The target is a protein with a flavin reductase-like domain. The site is a β-strand rich in glycine and methionine, together with neighbouring strands, loops and part of a helix.

Target sequence: MSADFSALVDPDLSNAFRQAMRSVASAVYLITARGPEGDVGMTATAACSLSFAPMSVLISVNTSASMPRTLEATGRFVLNVLSQEDEAVASAFGSAAGRDSRFVDGDWYDLDGMPARRSSSSSISCEGGGMMEFGTHRIYAGAVRHVDNRAGLTELLYCNGAFRTLGN

The starting design is an 86-residue minibinder: MRTRRVRIRVVDLDRGGRPVLEFNADIDPETGEIVLRLGPARRRILPRSLRELMREAMKTFFGMPLEAFFPPGARFRAELEYRPRS

Predicted complex (target, then binder):
Amino acid sequence: MSADFSALVDPDLSNAFRQAMRSVASAVYLITARGPEGDVGMTATAACSLSFAPMSVLISVNTSASMPRTLEATGRFVLNVLSQEDEAVASAFGSAAGRDSRFVDGDWYDLDGMPARRSSSSSISCEGGGMMEFGTHRIYAGAVRHVDNRAGLTELLYCNGAFRTLGN
Amino acid sequence: MRTRRVRIRVVDLDRGGRPVLEFNADIDPETGEIVLRLGPARRRILPRSLRELMREAMKTFFGMPLEAFFPPGARFRAELEYRPRS
Repeated sequence: MSADFSALVDPDLSNAFRQAMRSVASAVYLITARGPEGDVGMTATAACSLSFAPMSVLISVNTSASMPRTLEATGRFVLNVLSQEDEAVASAFGSAAGRDSRFVDGDWYDLDGMPARRSSSSSISCEGGGMMEFGTHRIYAGAVRHVDNRAGLTELLYCNGAFRTLGN
Repeated sequence: MRTRRVRIRVVDLDRGGRPVLEFNADIDPETGEIVLRLGPARRRILPRSLRELMREAMKTFFGMPLEAFFPPGARFRAELEYRPRS
């Protein structure tokens, strides 16, 4: 789409960095929230635990996404650790092309007033307290309020342009 | 009553007022005392400058040093949005 700021960097270094990151096997998350104009969600790989005292997570969100507006308004989100059953959902929330297919099937439930994915291996309700912007992204810290864990599921991974699972 | 619930937004004056740090707090406007809030956790501080407030917020919310992300010469302004207590 837009040739934003990539023209200001060494293209060989930029390509090498992109290739390195594509090869990393990453857990796939779905960040969900309920805003003034309805439910929102986005597929993400940039999330992790931050601290256990207080129990907290860290998420990194591109500033061009719609999620920052809802987080600014509510300060709350759910981090869904997607499972092998969630490939279609991960795709639907990973691009604008899937926008109209979001939140329409029956595998959503309410967790602390926000949509959460029933087929995910975990859903973690968070109260966001802080945001920091760095480069093209915003980093949010969220204090953990509630955790739903589900047994018998295999976490969804992403690497080299494809969804994967750990293979048992 | 005495403290006001607030969302504090720190903007970067060298990048068109772009927000770079935001967090929830309670402020005592008479003493300047601030309580930083992350879920149930609270940290009470009495900052003497915006940069000191930012340093405490970075530590509280991210466990990170301010200077790793915001060089000493960067210019910032705080914007406050007062919130009702529910």

The binder's second strand pairs with the target's backbone at Met131 and Glu133, while its helix and an adjoining loop gather hydrophobic side chains around target Met132. All structures and changes in binding here are computed, not measured. Each design is compared with the best so far, which we'll call the working design.

Q: Do F23L and L38E bring about stronger binding than the starting design's?

A: No, predicted binding weakens, and the binder can't be placed reliably. Its Phe23 only grazes target Gly129 and Gly130, whereas Leu38, on the third strand, rests against target Pro54 and Ala143. A charge on that nonpolar patch is the likelier problem, though neither substitution is tested alone.

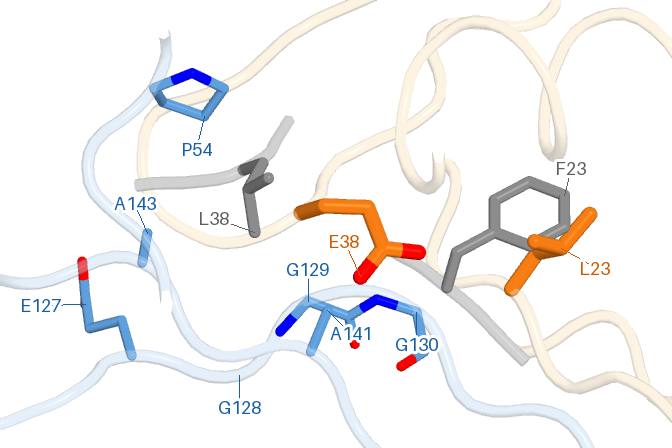
L38E and F23L near target Pro54, Gly129 and Ala143, with old side chains gray, new ones orange and target residues blue. These views use one predicted model apiece and draw its polar contacts as dashes; the discussion ignores those that don't recur across predictions.

Q: Can you tell me if E22D with F23Y compromises binding?

A: No, predicted binding is intact, but no better, so neither is kept. Like the glutamate, binder Asp22 pairs with the backbone of target Met131 and leaves a negative charge near target Glu72. Binder Tyr23 still only skims the glycines.

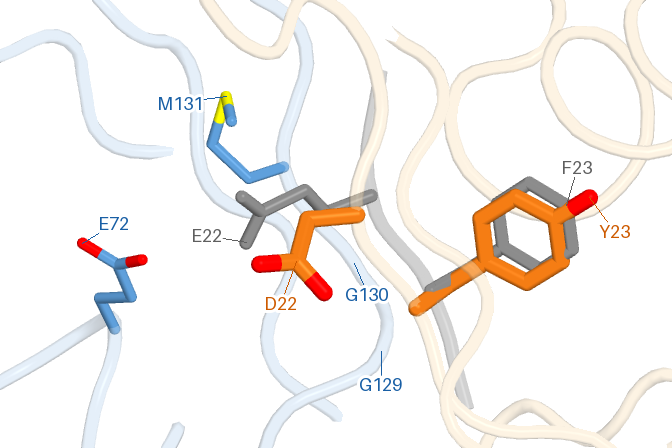
E22D and F23Y beside target Glu72, Gly129, Gly130 and Met131.

Q: Should I prioritize L21F, N24D, L46R and R83E when choosing which binders to make?

A: No, deprioritize this design; predicted binding falls, with no dependable model of the complex. Of the original binder residues, only second-strand Leu21 has a firm contact, with target Met132. Asn24 brushes target Gly129, and the loop residues Leu46 and Arg83 have no regular partner. Phenylalanine may crowd Met132, but the cause is unresolved.

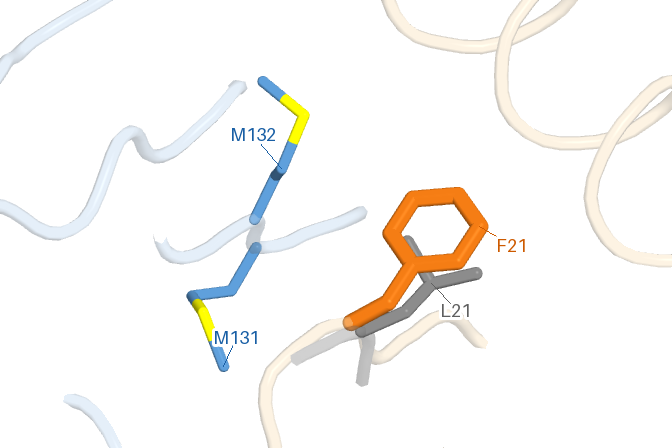
L21F beside target Met131 and Met132.

Q: Does F62Y with R83D favour or disfavour binding?

A: It is predicted to disfavour binding, leaving the binder's position uncertain. Phe62 reaches from the binder's helix into a hydrophobic patch of target Gly130, Met131, Met132, Ile139 and Ala141. A tyrosine hydroxyl could be costly to bury there, although the charge reversal at binder position 83 may also matter.

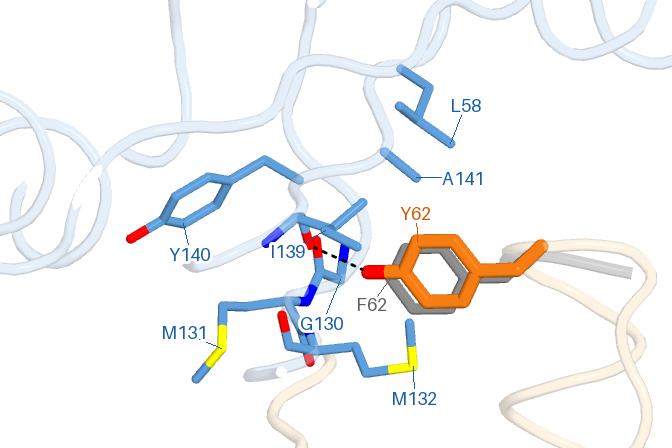
F62Y among target Gly130, Met132, Ile139 and Ala141.

Q: I'm thinking about L21M for the binder. Worth it?

A: Not for binding; no change is expected. Methionine touches target Met131 and Met132 only lightly, where leucine sits firmly against Met132. The position seems to tolerate a flexible nonpolar replacement, and Leu21 stays.

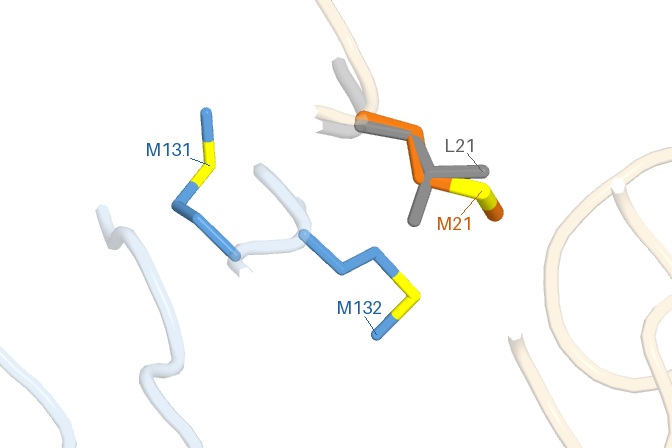
L21M next to target Met131 and Met132.

Q: Do R18E, F61Y, F62P and F69Q give stronger binding than the working design's?

A: No, modelled binding weakens, and no convincing arrangement emerges. The binder gives up Arg18, a loop residue salt-bridged to target Glu133, along with phenylalanines that cover the target's glycines and Met132. Proline may also distort the helix. Any of these could contribute.

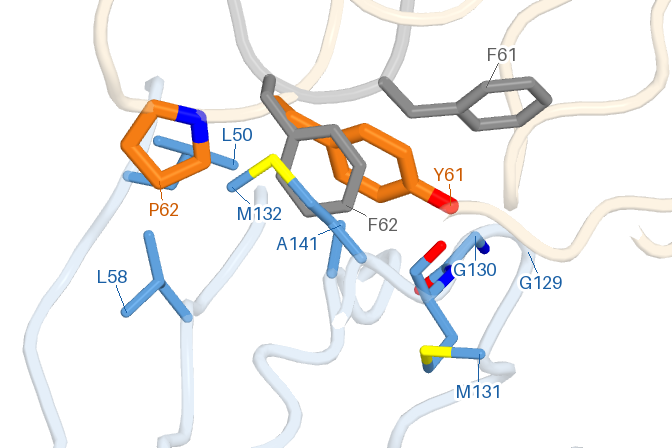
F62P and F61Y, overlaid on the working design's pose, near target Gly129, Gly130 and Met132.

Q: Does F62T on its own compromise binding?

A: Yes, binding is predicted to suffer, and the binder has no clear placement. This time position 62 is isolated. Threonine is small, polar and poorly suited to helices, and it probably cannot fill the space between target Met132, Ile139 and Ala141 as the ring does.

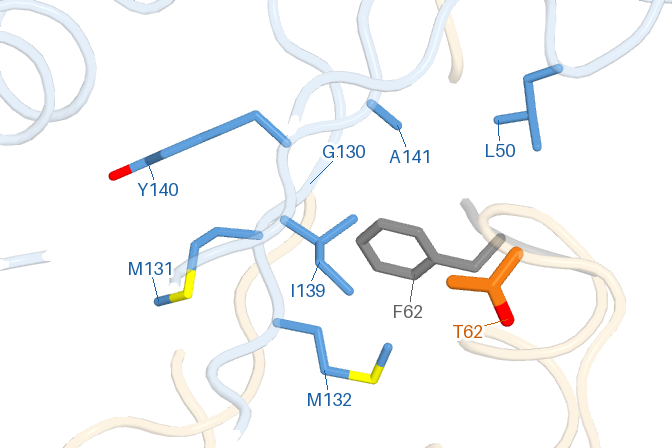
F62T facing target Met132, Ile139 and Ala141.

Q: Should E22Y with F69Y be a priority?

A: There's no particular reason; predicted binding is about the same, so the working design stands. Binder Tyr22 removes the like-charge pairing and lies against target Glu72, Gly130 and Met131, while binder Arg7 gains a hydrogen bond to Glu72's backbone. Meanwhile, the ring at binder loop position 69 moves from target Met132 to Phe134, and binder Phe61 loses target Gly130. Gains and losses may cancel.

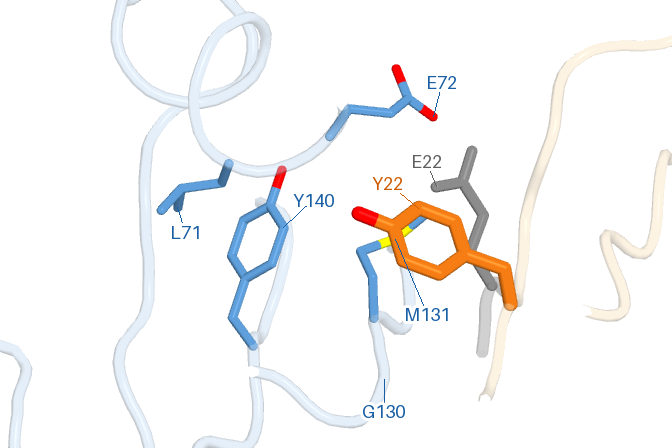
E22Y near target Glu72, Met131 and Tyr140.

Q: Would you say F62A favours or disfavours binding?

A: It disfavours binding in the prediction, which yields no trustworthy complex. Alanine is nonpolar and comfortable in a helix, so those qualities appear insufficient. The patch beside target Met132 seems to need phenylalanine's bulk too.

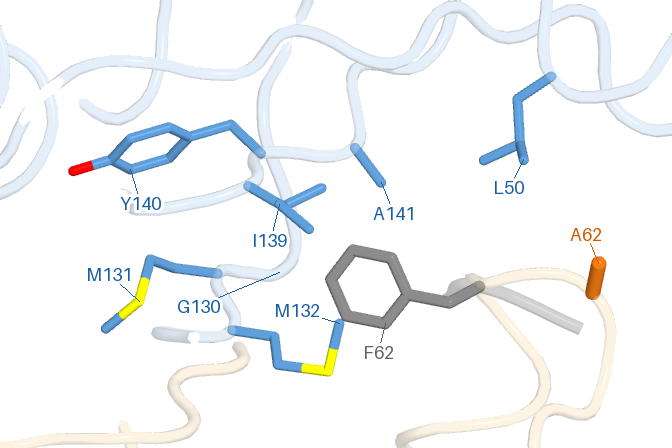
F62A, overlaid on the working design's pose, near target Met132, Ile139 and Ala141.

Q: What about E22W? Is it worth making?

A: Probably, yes. A gain in binding is predicted, and this becomes the working design. Binder Trp22 keeps the backbone pairing with target Met131, spreads over Glu72, Gly130, Met131 and Tyr140, and hydrogen-bonds to Glu72. Binder Arg7 and Asn24 gain hydrogen bonds to the backbones of target Glu72 and Gly128, respectively, though binder Phe61 loses target Gly130. Tyrosine also removes the charge, without a gain when paired with F69Y, so tryptophan's broader ring and hydrogen bond plausibly make the difference.

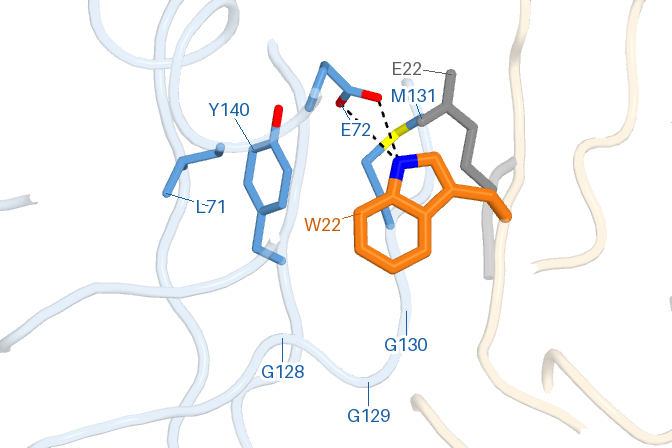
E22W among target Glu72, Gly130, Met131 and Tyr140.

Q: Does R18T strengthen binding over the new working design?

A: No; predicted binding roughly matches it, and Arg18 stays. That binder arginine forms a salt bridge with target Glu133 but also sits near the positive target Arg138. Threonine hardly reaches either, perhaps shedding an attraction and a repulsion together.

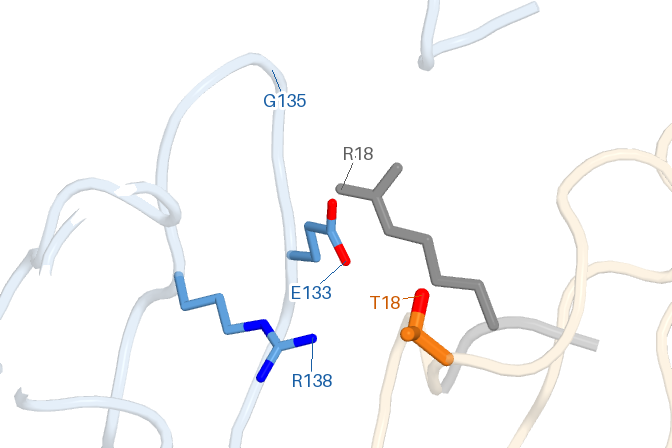
R18T near target Glu133, Gly135 and Arg138.

Q: Can you tell me whether R18L, N24D, L38Q and A41L compromise binding?

A: Yes, predicted binding is compromised. On the binder, Leu18 loses the salt bridge, Asp24 keeps its backbone pairing but loses the hydrogen bond to target Gly128, and Gln38 lets go of target Ala143. Leu41, on the binder's fourth strand, meets target Pro54 as alanine does. The lost bonds and a polar amide on a nonpolar patch are all plausible causes.

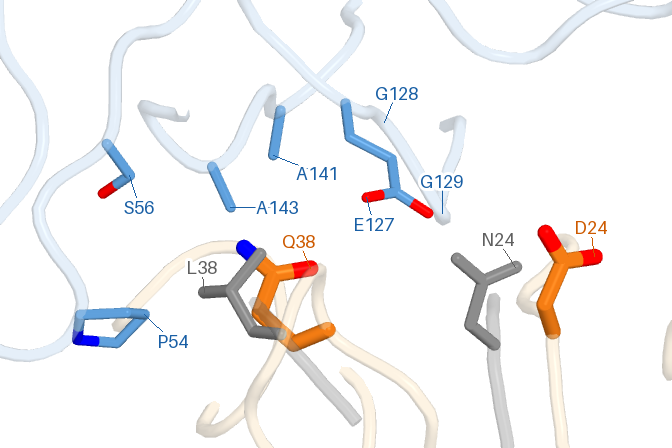
L38Q and N24D near target Pro54, Gly128, Gly129 and Ala143.

Q: Should I prioritize a design with V20F, L21I, W22Y and F69I?

A: No; predicted binding falls sharply, and the model can't settle on a complex. The substitutions at 20, 21 and 22 rework the binder strand that pairs with target Met131 and Glu133, removing the tryptophan. F69I takes a ring away from target Met132 and Phe134. Losing Trp22 probably hurts, but its share can't be separated.

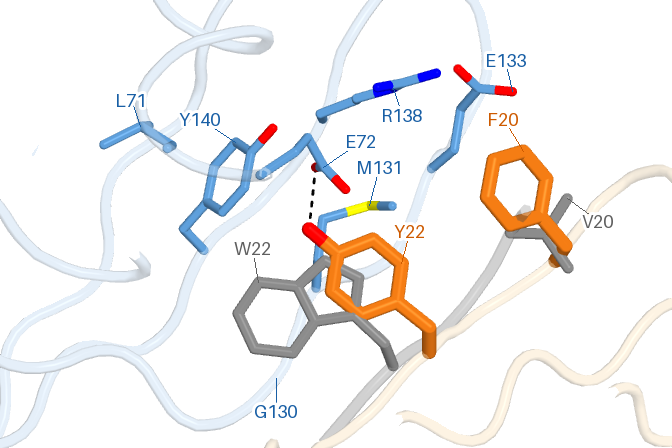
W22Y and V20F near target Glu72, Met131, Glu133 and Tyr140.

Q: Do A41L and G63K favour or disfavour binding?

A: They are predicted to favour it, and both join the working design. Binder Leu41 offers target Pro54 a larger nonpolar side chain, and neighbouring Pro40 now touches Pro54 too. In a binder loop, Lys63 leans on target Leu50, where glycine has no lasting contact. Wider nonpolar coverage may explain the gain, though neither substitution can claim it alone. A41L also appears in an earlier losing design, a reminder that a group's result need not apply to each member.

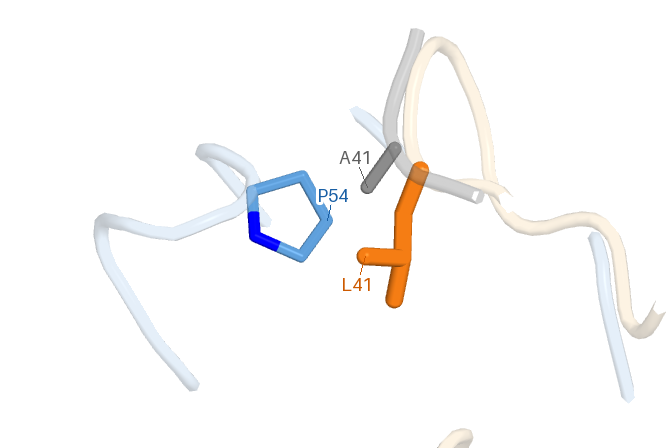
A41L beside target Pro54.

Q: I'm considering S86N. Worth it?

A: Not for binding; no change is expected, and it isn't adopted. The binder's terminal residue makes no consistent contact with the target as either serine or asparagine.

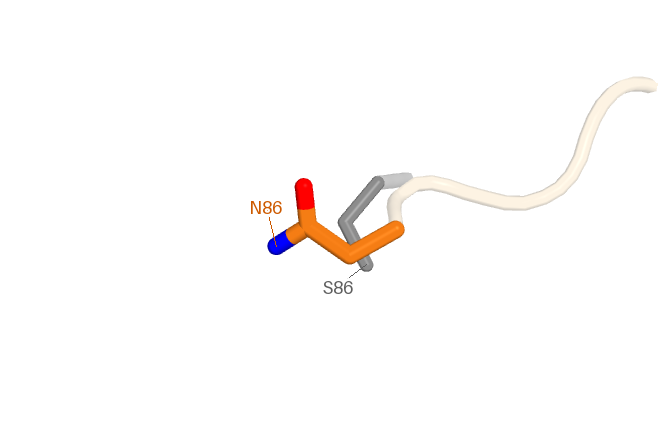
S86N, with no target residue close enough to draw.

Q: Do L21R, L38Y, L41A and F61W bring about stronger binding?

A: No, computed binding weakens greatly, with no reliable fit between the proteins. Binder Arg21 would bring a charge beside target Met132, and Ala41 trims the side chain facing target Pro54. Binder Tyr38 adds a hydroxyl near a nonpolar patch, while Trp61 may be too bulky against target Gly129. These are suspects, none tested separately.

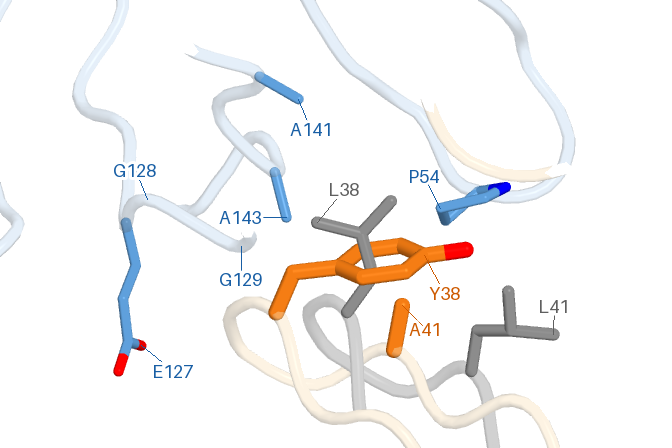
L38Y and L41A near target Pro54, Gly129, Ala141 and Ala143.

Q: Does combining L38F, K59P, F69Y and S86N compromise binding?

A: It doesn't; it is predicted to strengthen it, and all four are kept. Binder Phe38 retains target Pro54 and Ala143 and extends to Leu50, Ser56, Gly129, Ala141 and Gly142, suggesting a hollow that leucine only partly fills. Binder Tyr69 stays on target Met132 and trades Phe134 for Glu133, hydrogen-bonding to its backbone. Neither Pro59, at a helix position, nor Asn86 engages the target.

Elsewhere, binder Arg9 gains a salt bridge with target Glu72, and binder Lys63 a hydrogen bond to target Ala53's backbone, while binder Met58 and Phe62 lose target Met132 and Ile139, respectively. Phe38 is an appealing explanation, but the gain belongs to the combination.

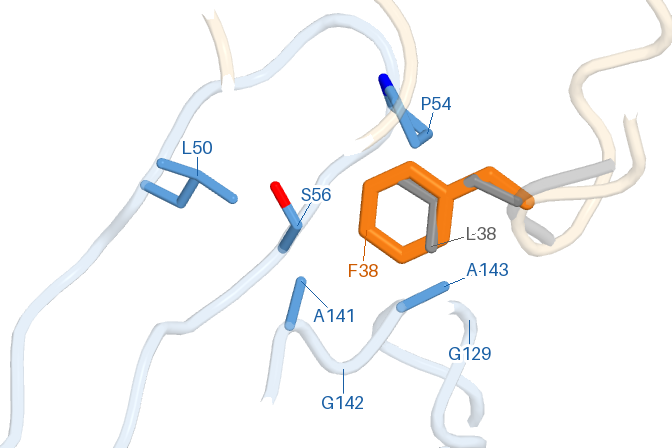
L38F among target Leu50, Pro54, Ser56, Ala141 and Ala143.

That design is the best overall, with a confidently modelled interface and far better predicted binding than the start. It carries E22W, L38F, A41L, K59P, G63K, F69Y and S86N.

Final sequence: MRTRRVRIRVVDLDRGGRPVLWFNADIDPETGEIVLRFGPLRRRILPRSLRELMREAMPTFFKMPLEAYFPPGARFRAELEYRPRN

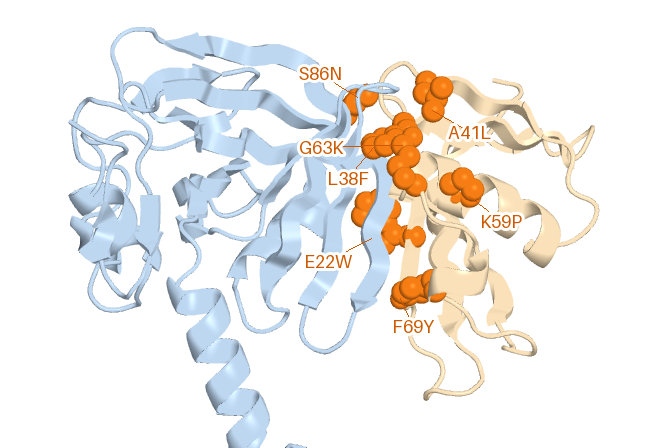
The final complex, with the target pale blue, the binder pale orange and side chains that differ from the start as orange spheres.

So what does this target want? The predictions favour a binder strand whose positions 20, 22 and 24 pair with the backbone of target Glu133, Met131 and Gly129. Tryptophan does best at 22, and the best design keeps asparagine at 24 and a nonpolar residue at 21, with binder Arg7 and Arg9 complementing target Glu72.

Beside that strand, they favour hydrophobic coverage. The clearest case is binder Phe62, next to target Met132. Supported only in combinations are binder Phe38 and Leu41 around target Pro54, Lys63 against target Leu50, and Tyr69 over target Met132. Binder positions 18, 23 and 86 look more forgiving.

Above all, the predictions argue against shrinking Phe62. With less certainty, because other substitutions come along, they also discourage replacing Trp22, placing a charge at 21, or introducing polar groups at 38 or 62, even a tyrosine's hydroxyl.